# Nanobody design against a LytTr domain

## The target and its site

The target is a LytTr DNA-binding domain-containing protein from Spirosomataceae bacterium TFI 002, possibly just one domain of it.

Target sequence: MKENINITEIMYLEADANYTILHFKSGEKIISGYHLAYHEQQLAEQILLVRPNRKYAVNIDFISECKQDVLRVNQLKIPISRRRKETVRILISKYQVA

Starting nanobody: QVQLQESGGGLVQPGGSLRLSCAASGDISSFRIMGWYRQSPGKQRELVATIFSRRTGDHVYSVKGRFTISRENAKNAWYLQMNSLKPEDTGVYYCHAESYSFDESWGQGTQVTVSS

The predicted pose of the binder on its target:
């Protein structure tokens, strides 16, 4: 049954071929047949997702570090594409201060 | 493809203010993120401010504290309020938006000149 998903516990979304993997802070994963962009749009009113590149959308509450070209979520290092560096850096720096 | 049109640029004295507007030809809630960039003479285009199209209205991000970005989804528009302007703020200001599919839209640019 649906309703077992706690949206605020989503750490990041990962595009994998034709589907999306939702990664939770518990370590659980949910595989969805919808594109990452679909999930990002559906979740936009509830959590702030940062897009470092085309493969990942990261819940900003779970970002532990942002240095130069790399975004950290727990042990995972996610590269930030060149054209998104400015946007990602400002979002993280201003969000965590506020 | 959604068309973007800037307005509000012009000549202003140092210490003055300007409000830039970006009007979109379509529903801006379909964008993931919107913003303002500028290009000063002899320099690369740089991000000035950014805002999400949906929900997260407390996530307004400006590089300089003198500049504030805002949006009006009902009017399909977003704005840049520029206060305490300095000659170094002179440049062409572009509005920009990106869809959830990473499609980008850019305005044609509006000139801002801050001259003593």
């Amino acid at each position: 049954m649906k309703e077992n998903i706690n949206i605020t516990e989503i750490m990041y979304l990962e595009a994998d071929a034709n589907y999306t993997i939702l990664h939770f802070k518990s370590g659980e994963k949910i595989i969805s047949g919808y594109h990452l962009a679909y999930h990002e749009q559906q979740l936009a009113e509830q959590i702030l997702l940062v897009r470092p590149n085309r493969k990942y959308a990261v819940n900003i509450d779970f970002i532990s570090e942002c240095k130069q070209d790399v975004l950290r979520v727990n042990q995972l290092k996610i590269p930030i594409s060149r054209r998104r560096k400015e946007t990602v850096r400002i979002l993280i720096s201003k969000y965590q201060v506020a | 493809q959604v068309q973007l049109q800037e307005s509000g640029g012009g000549l202003v004295q140092p210490g003055g203010s300007l409000r830039l507007s970006c009007a979109a030809s379509g529903d801006i809630s379909s964008f993931r993120i919107m913003g303002w960039y500028r290009q000063s003479p002899g320099k690369q285009r740089e991000l000035v401010a950014t805002i999400f199209s949906r929900r997260t209205g407390d996530h307004v991000y400006s590089v300089k504290g003198r500049f504030t970005i805002s949006r009006e989804n009902a009017k399909n528009a977003w704005y840049l309020q520029m206060n305490s302007l300095k000659p170094e703020d002179t440049g062409v200001y572009y509005c920009h938006a990106e869809s959830y599919s990473f499609d980008e839209s850019w305005g044609q640019g509006t000139q801002v000149t801050v001259s003593s």

The site spans two helices and a loop. One target helix presents Glu40, Gln41 and Ala44, the other Arg84, Ile90 and Leu91, while the loop supplies Leu48, Arg51 and Arg54. Numbering is sequential along each chain, with no antibody scheme applied.

Every structure and binding outcome here comes from computation rather than experiment. Each variant is made from, and compared with, the baseline, meaning the best design so far.

## CDR3 and its charged surroundings

The F102L variant is predicted to bind about as well as the starting design. In CDR3, Phe102 packs against target Arg51, Asn53, Arg54 and Arg84. Leucine keeps all three arginines, suggesting that their hydrocarbon stems do not require an aromatic partner. The baseline stays.

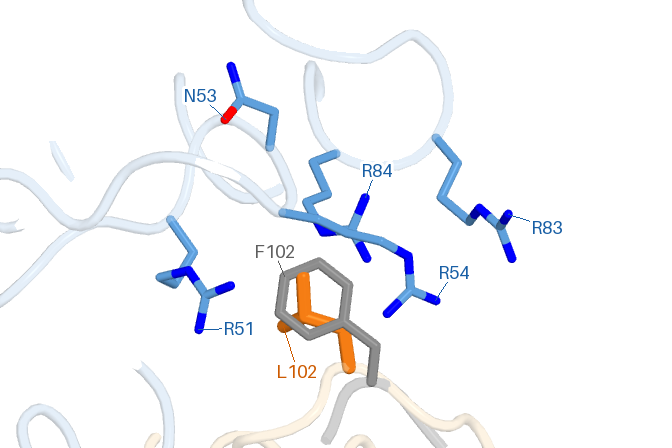
F102L beside target Arg51, Arg54 and Arg84, with the old side chain gray, the new one orange and target residues blue. Each close-up shows one of several predicted models, with close polar atoms joined by dashes; the text counts only contacts that most of the models share.

Modelled with the target, Y100H+F102W seems a far weaker binder. It has no reliable pose, leaving new contacts unknown. Histidine may cover target Glu40 and Gln41 less well than binder Tyr100, or tryptophan may crowd the arginines.

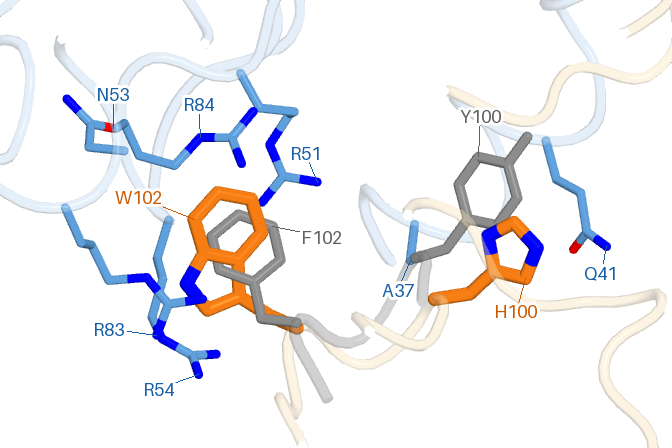
Y100H+F102W with target Ala37, Gln41, Arg51 and Arg84.

According to the model, T56G+E98D likely diminishes binding sharply. The nanobody cannot be placed with confidence. Its Thr56 in CDR2 has no steady contact, whereas Glu98 in CDR3 forms a salt bridge with target Arg84. The shorter aspartate may not reach, though glycine could also loosen CDR2.

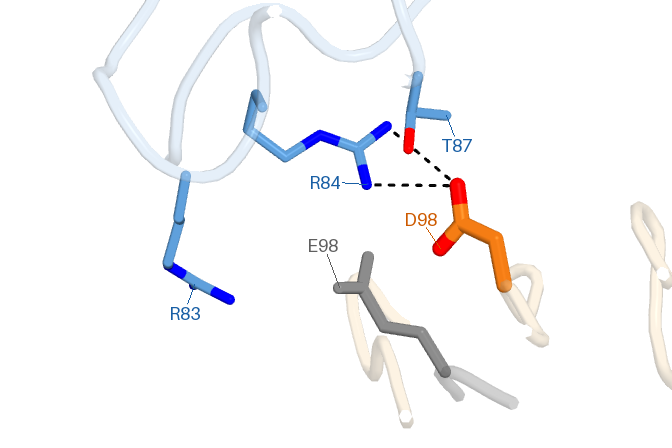
E98D near target Arg83, Arg84 and Thr87.

With Y100K, predicted engagement fades drastically. No dependable pose emerges, and this single mutation is responsible. Lysine might seem a match for target Glu40, but the result suggests that a flexible, charged chain cannot replace the tyrosine ring's packing.

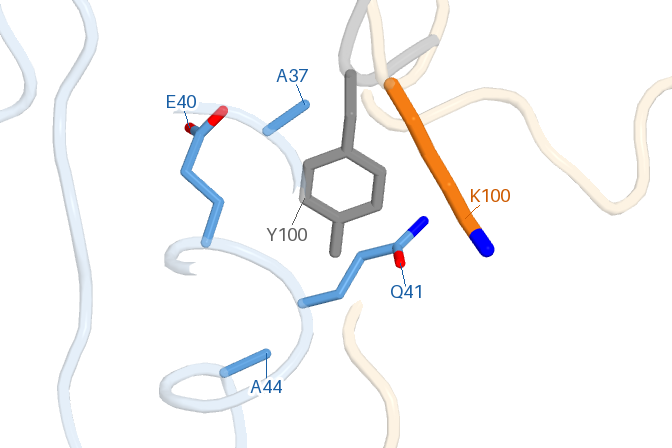
Y100K with target Ala37, Glu40, Gln41 and Ala44.

Introducing R54N+F102Q greatly weakens predicted binding. The baseline packs its CDR2 Arg54 against target Ala44 and its Phe102 against the arginines. Both replacements offer less nonpolar surface, a possible cause, but the pose is too uncertain to tell.

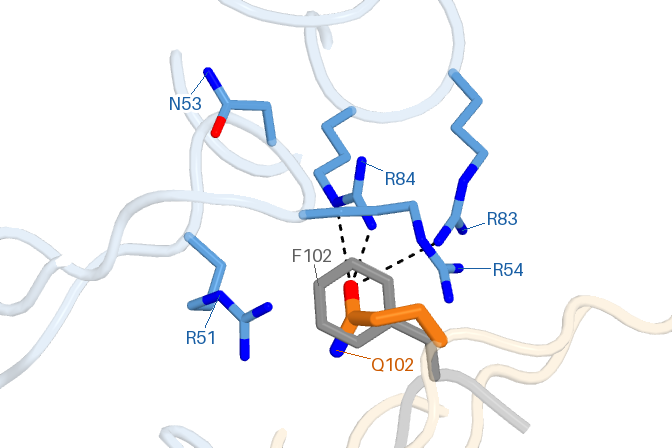
F102Q among target Arg51, Asn53, Arg54 and Arg84.

## CDR2, CDR1 and the hydrophobic patch

R55D is a predicted improvement on the baseline. Binder Arg55 only grazes target Ala44, Glu45 and Gln46. In a shifted pose, aspartate forms a salt bridge with target Lys94 and a hydrogen bond with Tyr95. These plausibly outweigh losses such as the backbone hydrogen bond between framework Leu47 and target Glu86. This variant becomes the baseline.

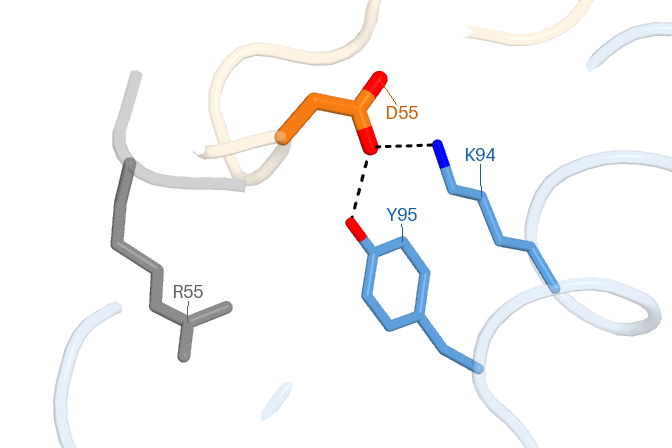
R55D with target Lys94 and Tyr95, the old binder laid onto the new pose.

The F52P+F102L variant is expected to bind better. In CDR2, Phe52 touches target Thr87, Ile90 and Leu91, while proline sits against Leu48, Leu91 and Tyr95. Its compact ring may suit this hydrophobic patch. Binder Arg32 gains a hydrogen bond to the target's Leu49 backbone, although Asp55 loses its salt bridge. Binder Leu102 again keeps the three arginines. Its earlier neutrality points toward proline, which is never tested alone. Both mutations carry forward.

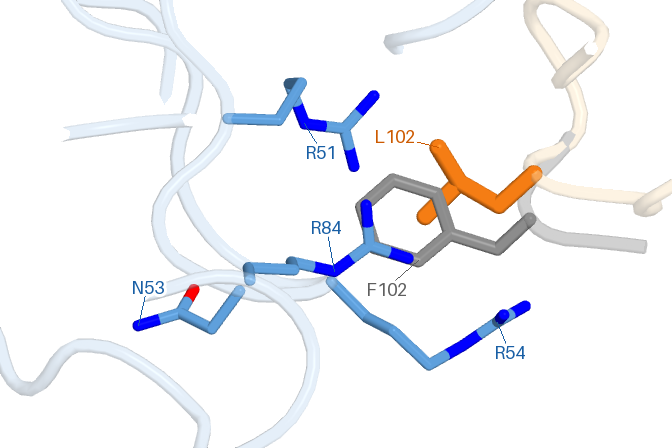
F102L with target Arg51, Asn53, Arg54 and Arg84.

In the modelled complex, I33L seems no different as a binder. Either side chain at this CDR1 position packs against target Leu91, as might be expected of two hydrophobic isomers. The baseline keeps isoleucine.

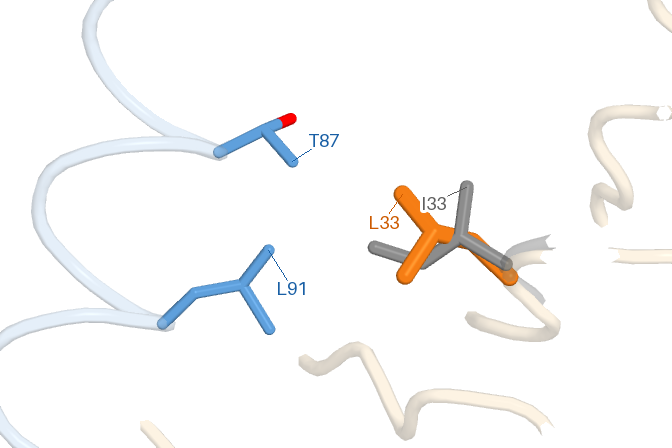
I33L beside target Thr87 and Leu91.

The model suggests S29V has little effect on binding. Ser29 in CDR1 only brushes target Gln41, and valine finds no steady partner. A new hydrogen bond from binder Arg54 to the target's Gln46 backbone brings no evident gain, and the baseline stands.

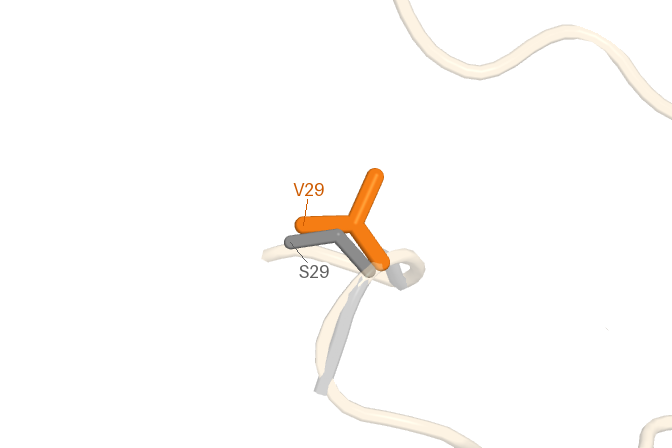
S29V, with no target residue close enough to draw.

Predicted engagement remains steady with R54M. Binder Arg54 now packs against target Ala44, Ile47 and Leu48, and methionine retains the last two. The positive charge appears dispensable in this pose, but the mutation is not kept.

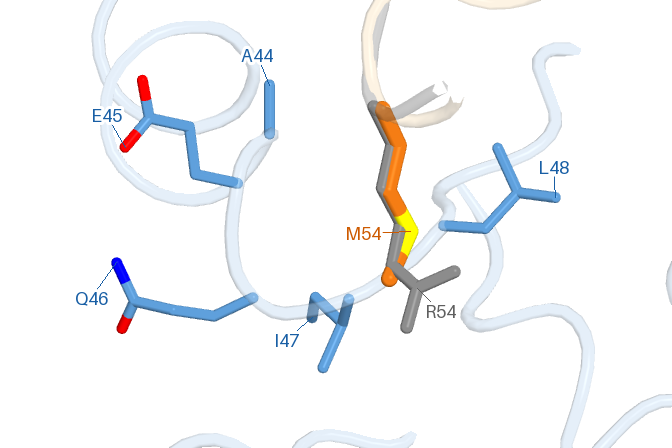
R54M along target residues Ala44 to Leu48.

Introducing S29V+I33L+D55V+T56P improves predicted binding. Binder Val29 remains peripheral, and Leu33 still touches target Leu91. Val55 trades the hydrogen bond with target Tyr95 for packing against Leu48, while Pro56 lightly touches Glu45 and may stiffen CDR2. Binder Arg54 gains a salt bridge with target Glu45, and Tyr100 a backbone hydrogen bond with Arg51. S29V and I33L were each neutral alone, so the CDR2 pair is the likelier cause, though nothing isolates it. All four enter the baseline.

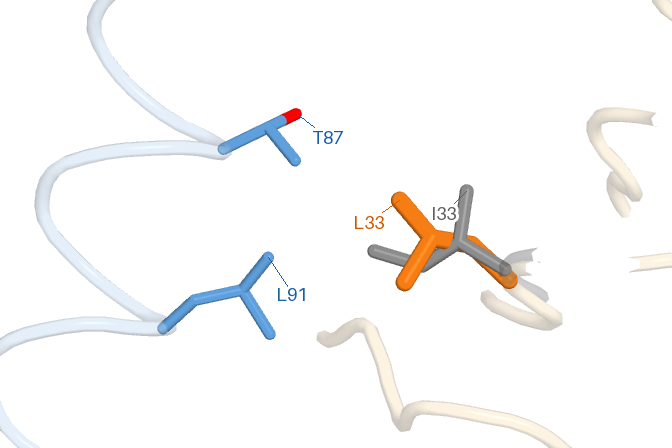
I33L with target Thr87 and Leu91.

## The three CDRs around the target's loop

R32Y+R54S brings no predicted change from the baseline. The binder loses its salt bridges with target Glu40 and Glu45. However, Tyr32 in CDR1 packs against target Leu49 and Arg51 and hydrogen-bonds to both backbones, while Ser54 still touches Ala44. The new contacts may offset the lost charge pairs. Neither mutation is kept.

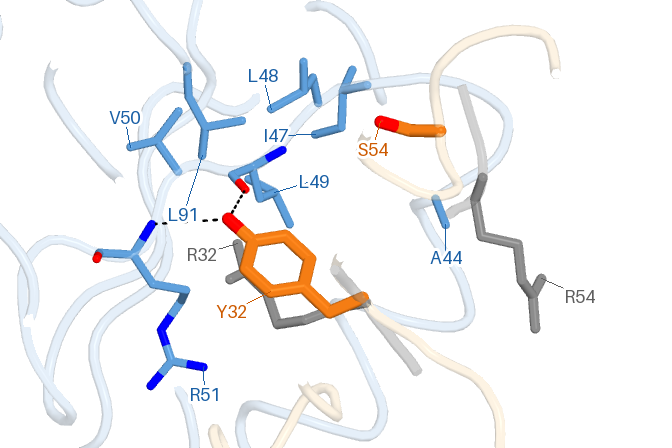
R32Y+R54S with target Ala44, Leu49, Val50 and Arg51.

The Y100T+L102M variant is predicted to bind worse. Threonine keeps most of binder Tyr100's contacts but loses target Ala44, while methionine retains the arginines and adds Asn53. Losing the ring may matter, but these small contact changes do not clearly explain the decline.

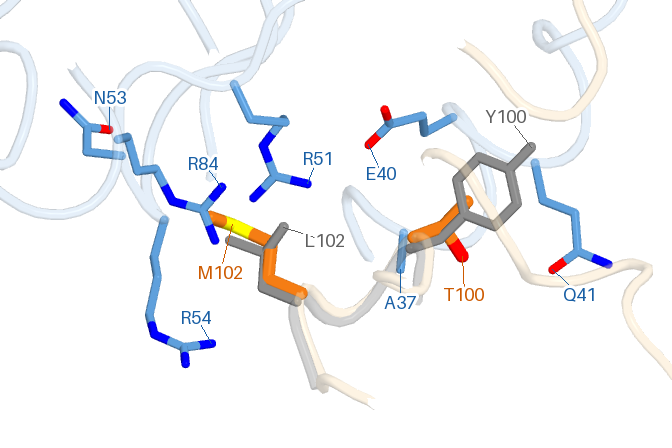
Y100T+L102M with target Glu40, Gln41, Arg51 and Arg84.

As modelled, V55R+P56T+E98D+L102G seems a much weaker binder. Binder Arg55 still touches target Leu48, but Thr56, Asp98 and Gly102 make no steady contact. CDR3 thus loses the salt bridge with target Arg84 and its packing on the arginine cluster, a plausible cause. E98D has now featured in two steep declines, though never alone.

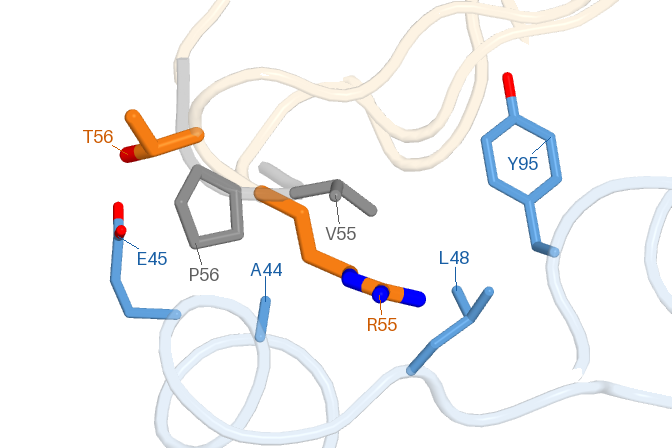
V55R+P56T near target Ala44, Glu45, Leu48 and Tyr95.

By the model's account, R32V+P56Y likely diminishes binding severely. No trustworthy pose results. Valine is short and cannot offer the side-chain hydrogen bonds that arginine or tyrosine at binder position 32 makes to the target's loop. Replacing Pro56, which hardly contacts the target, could also reshape CDR2.

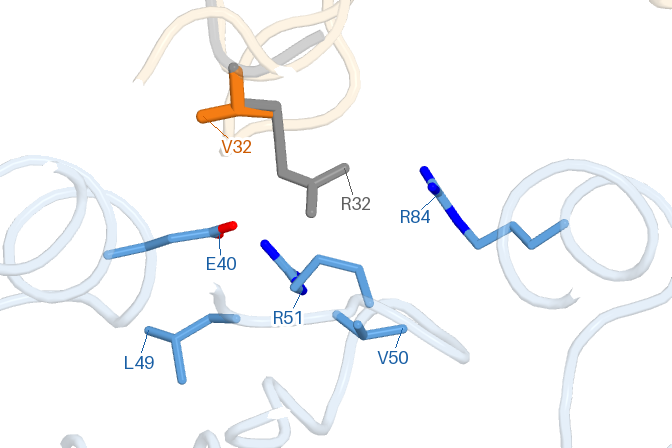
R32V with target Glu40, Leu49 and Arg51, the variant laid onto the earlier design's pose.

With V29S+P52F+S101P+L102F, predicted engagement falls steeply. Its placement on the target is unresolved. Three mutations restore starting residues, while S101P affects a CDR3 residue whose backbone hydrogen-bonds to target Arg54. Proline lacks an amide hydrogen and restricts the backbone, so it may disrupt that bond. Losing binder Pro52 from the hydrophobic patch could also contribute.

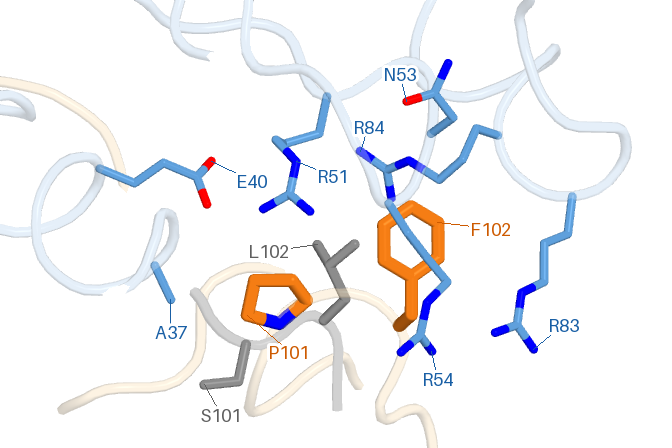
S101P+L102F with target Arg51, Asn53, Arg54 and Arg84.

Introducing R32N+Y100I weakens predicted binding greatly. Binder Asn32 only skims target Leu49, giving up arginine's contacts with Glu40 and Arg51 and its hydrogen bond to the loop. Binder Ile100 loses target Ala44, and the salt bridge with Glu45 also disappears. Lost reach at both positions is a plausible explanation.

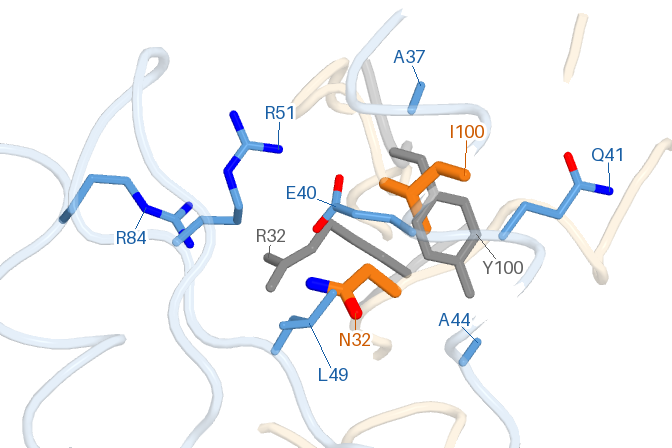
R32N+Y100I with target Glu40, Ala44, Leu49 and Arg51.

## What the target wants

The best design carries S29V+I33L+F52P+D55V+T56P+F102L. It is predicted to bind far better than the starting nanobody, with a confidently modelled interface.

Final sequence: QVQLQESGGGLVQPGGSLRLSCAASGDIVSFRLMGWYRQSPGKQRELVATIPSRVPGDHVYSVKGRFTISRENAKNAWYLQMNSLKPEDTGVYYCHAESYSLDESWGQGTQVTVSS

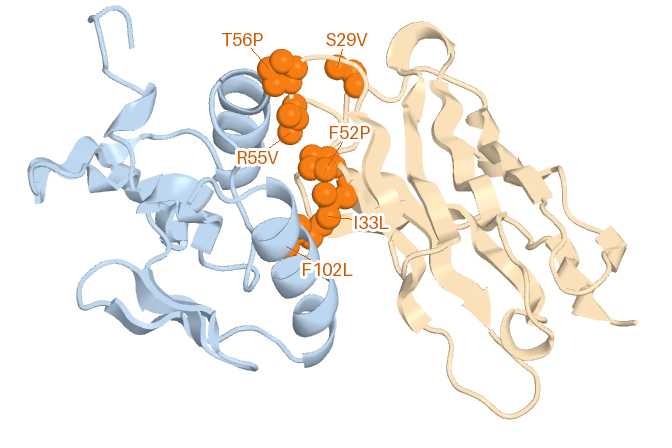
The whole final complex, with the target pale blue, the binder pale orange and side chains that differ from the start as orange spheres.

The predictions favor compact nonpolar residues on the target's Leu48, Leu91 and Tyr95 patch. Binder Pro52, Val55 and Leu33 supply these, with Pro56 alongside and framework Leu47 and Tyr61 extending coverage along the target helix.

In CDR3, they favor Tyr100 across the target's Glu40 helix, Glu98 reaching target Arg84, and leucine or phenylalanine at 102 against the arginine stems. Binder position 32 appears to need a long side chain that can hydrogen-bond to the target's loop, such as arginine or tyrosine. Binder positions 29 and 54 look more tolerant.

The clearest mutation to avoid is Y100K. Other Tyr100 replacements, short side chains at 32, aspartate at 98, proline at 101, and glycine, glutamine or tryptophan at 102 also accompany predicted losses, though only in combination with other mutations.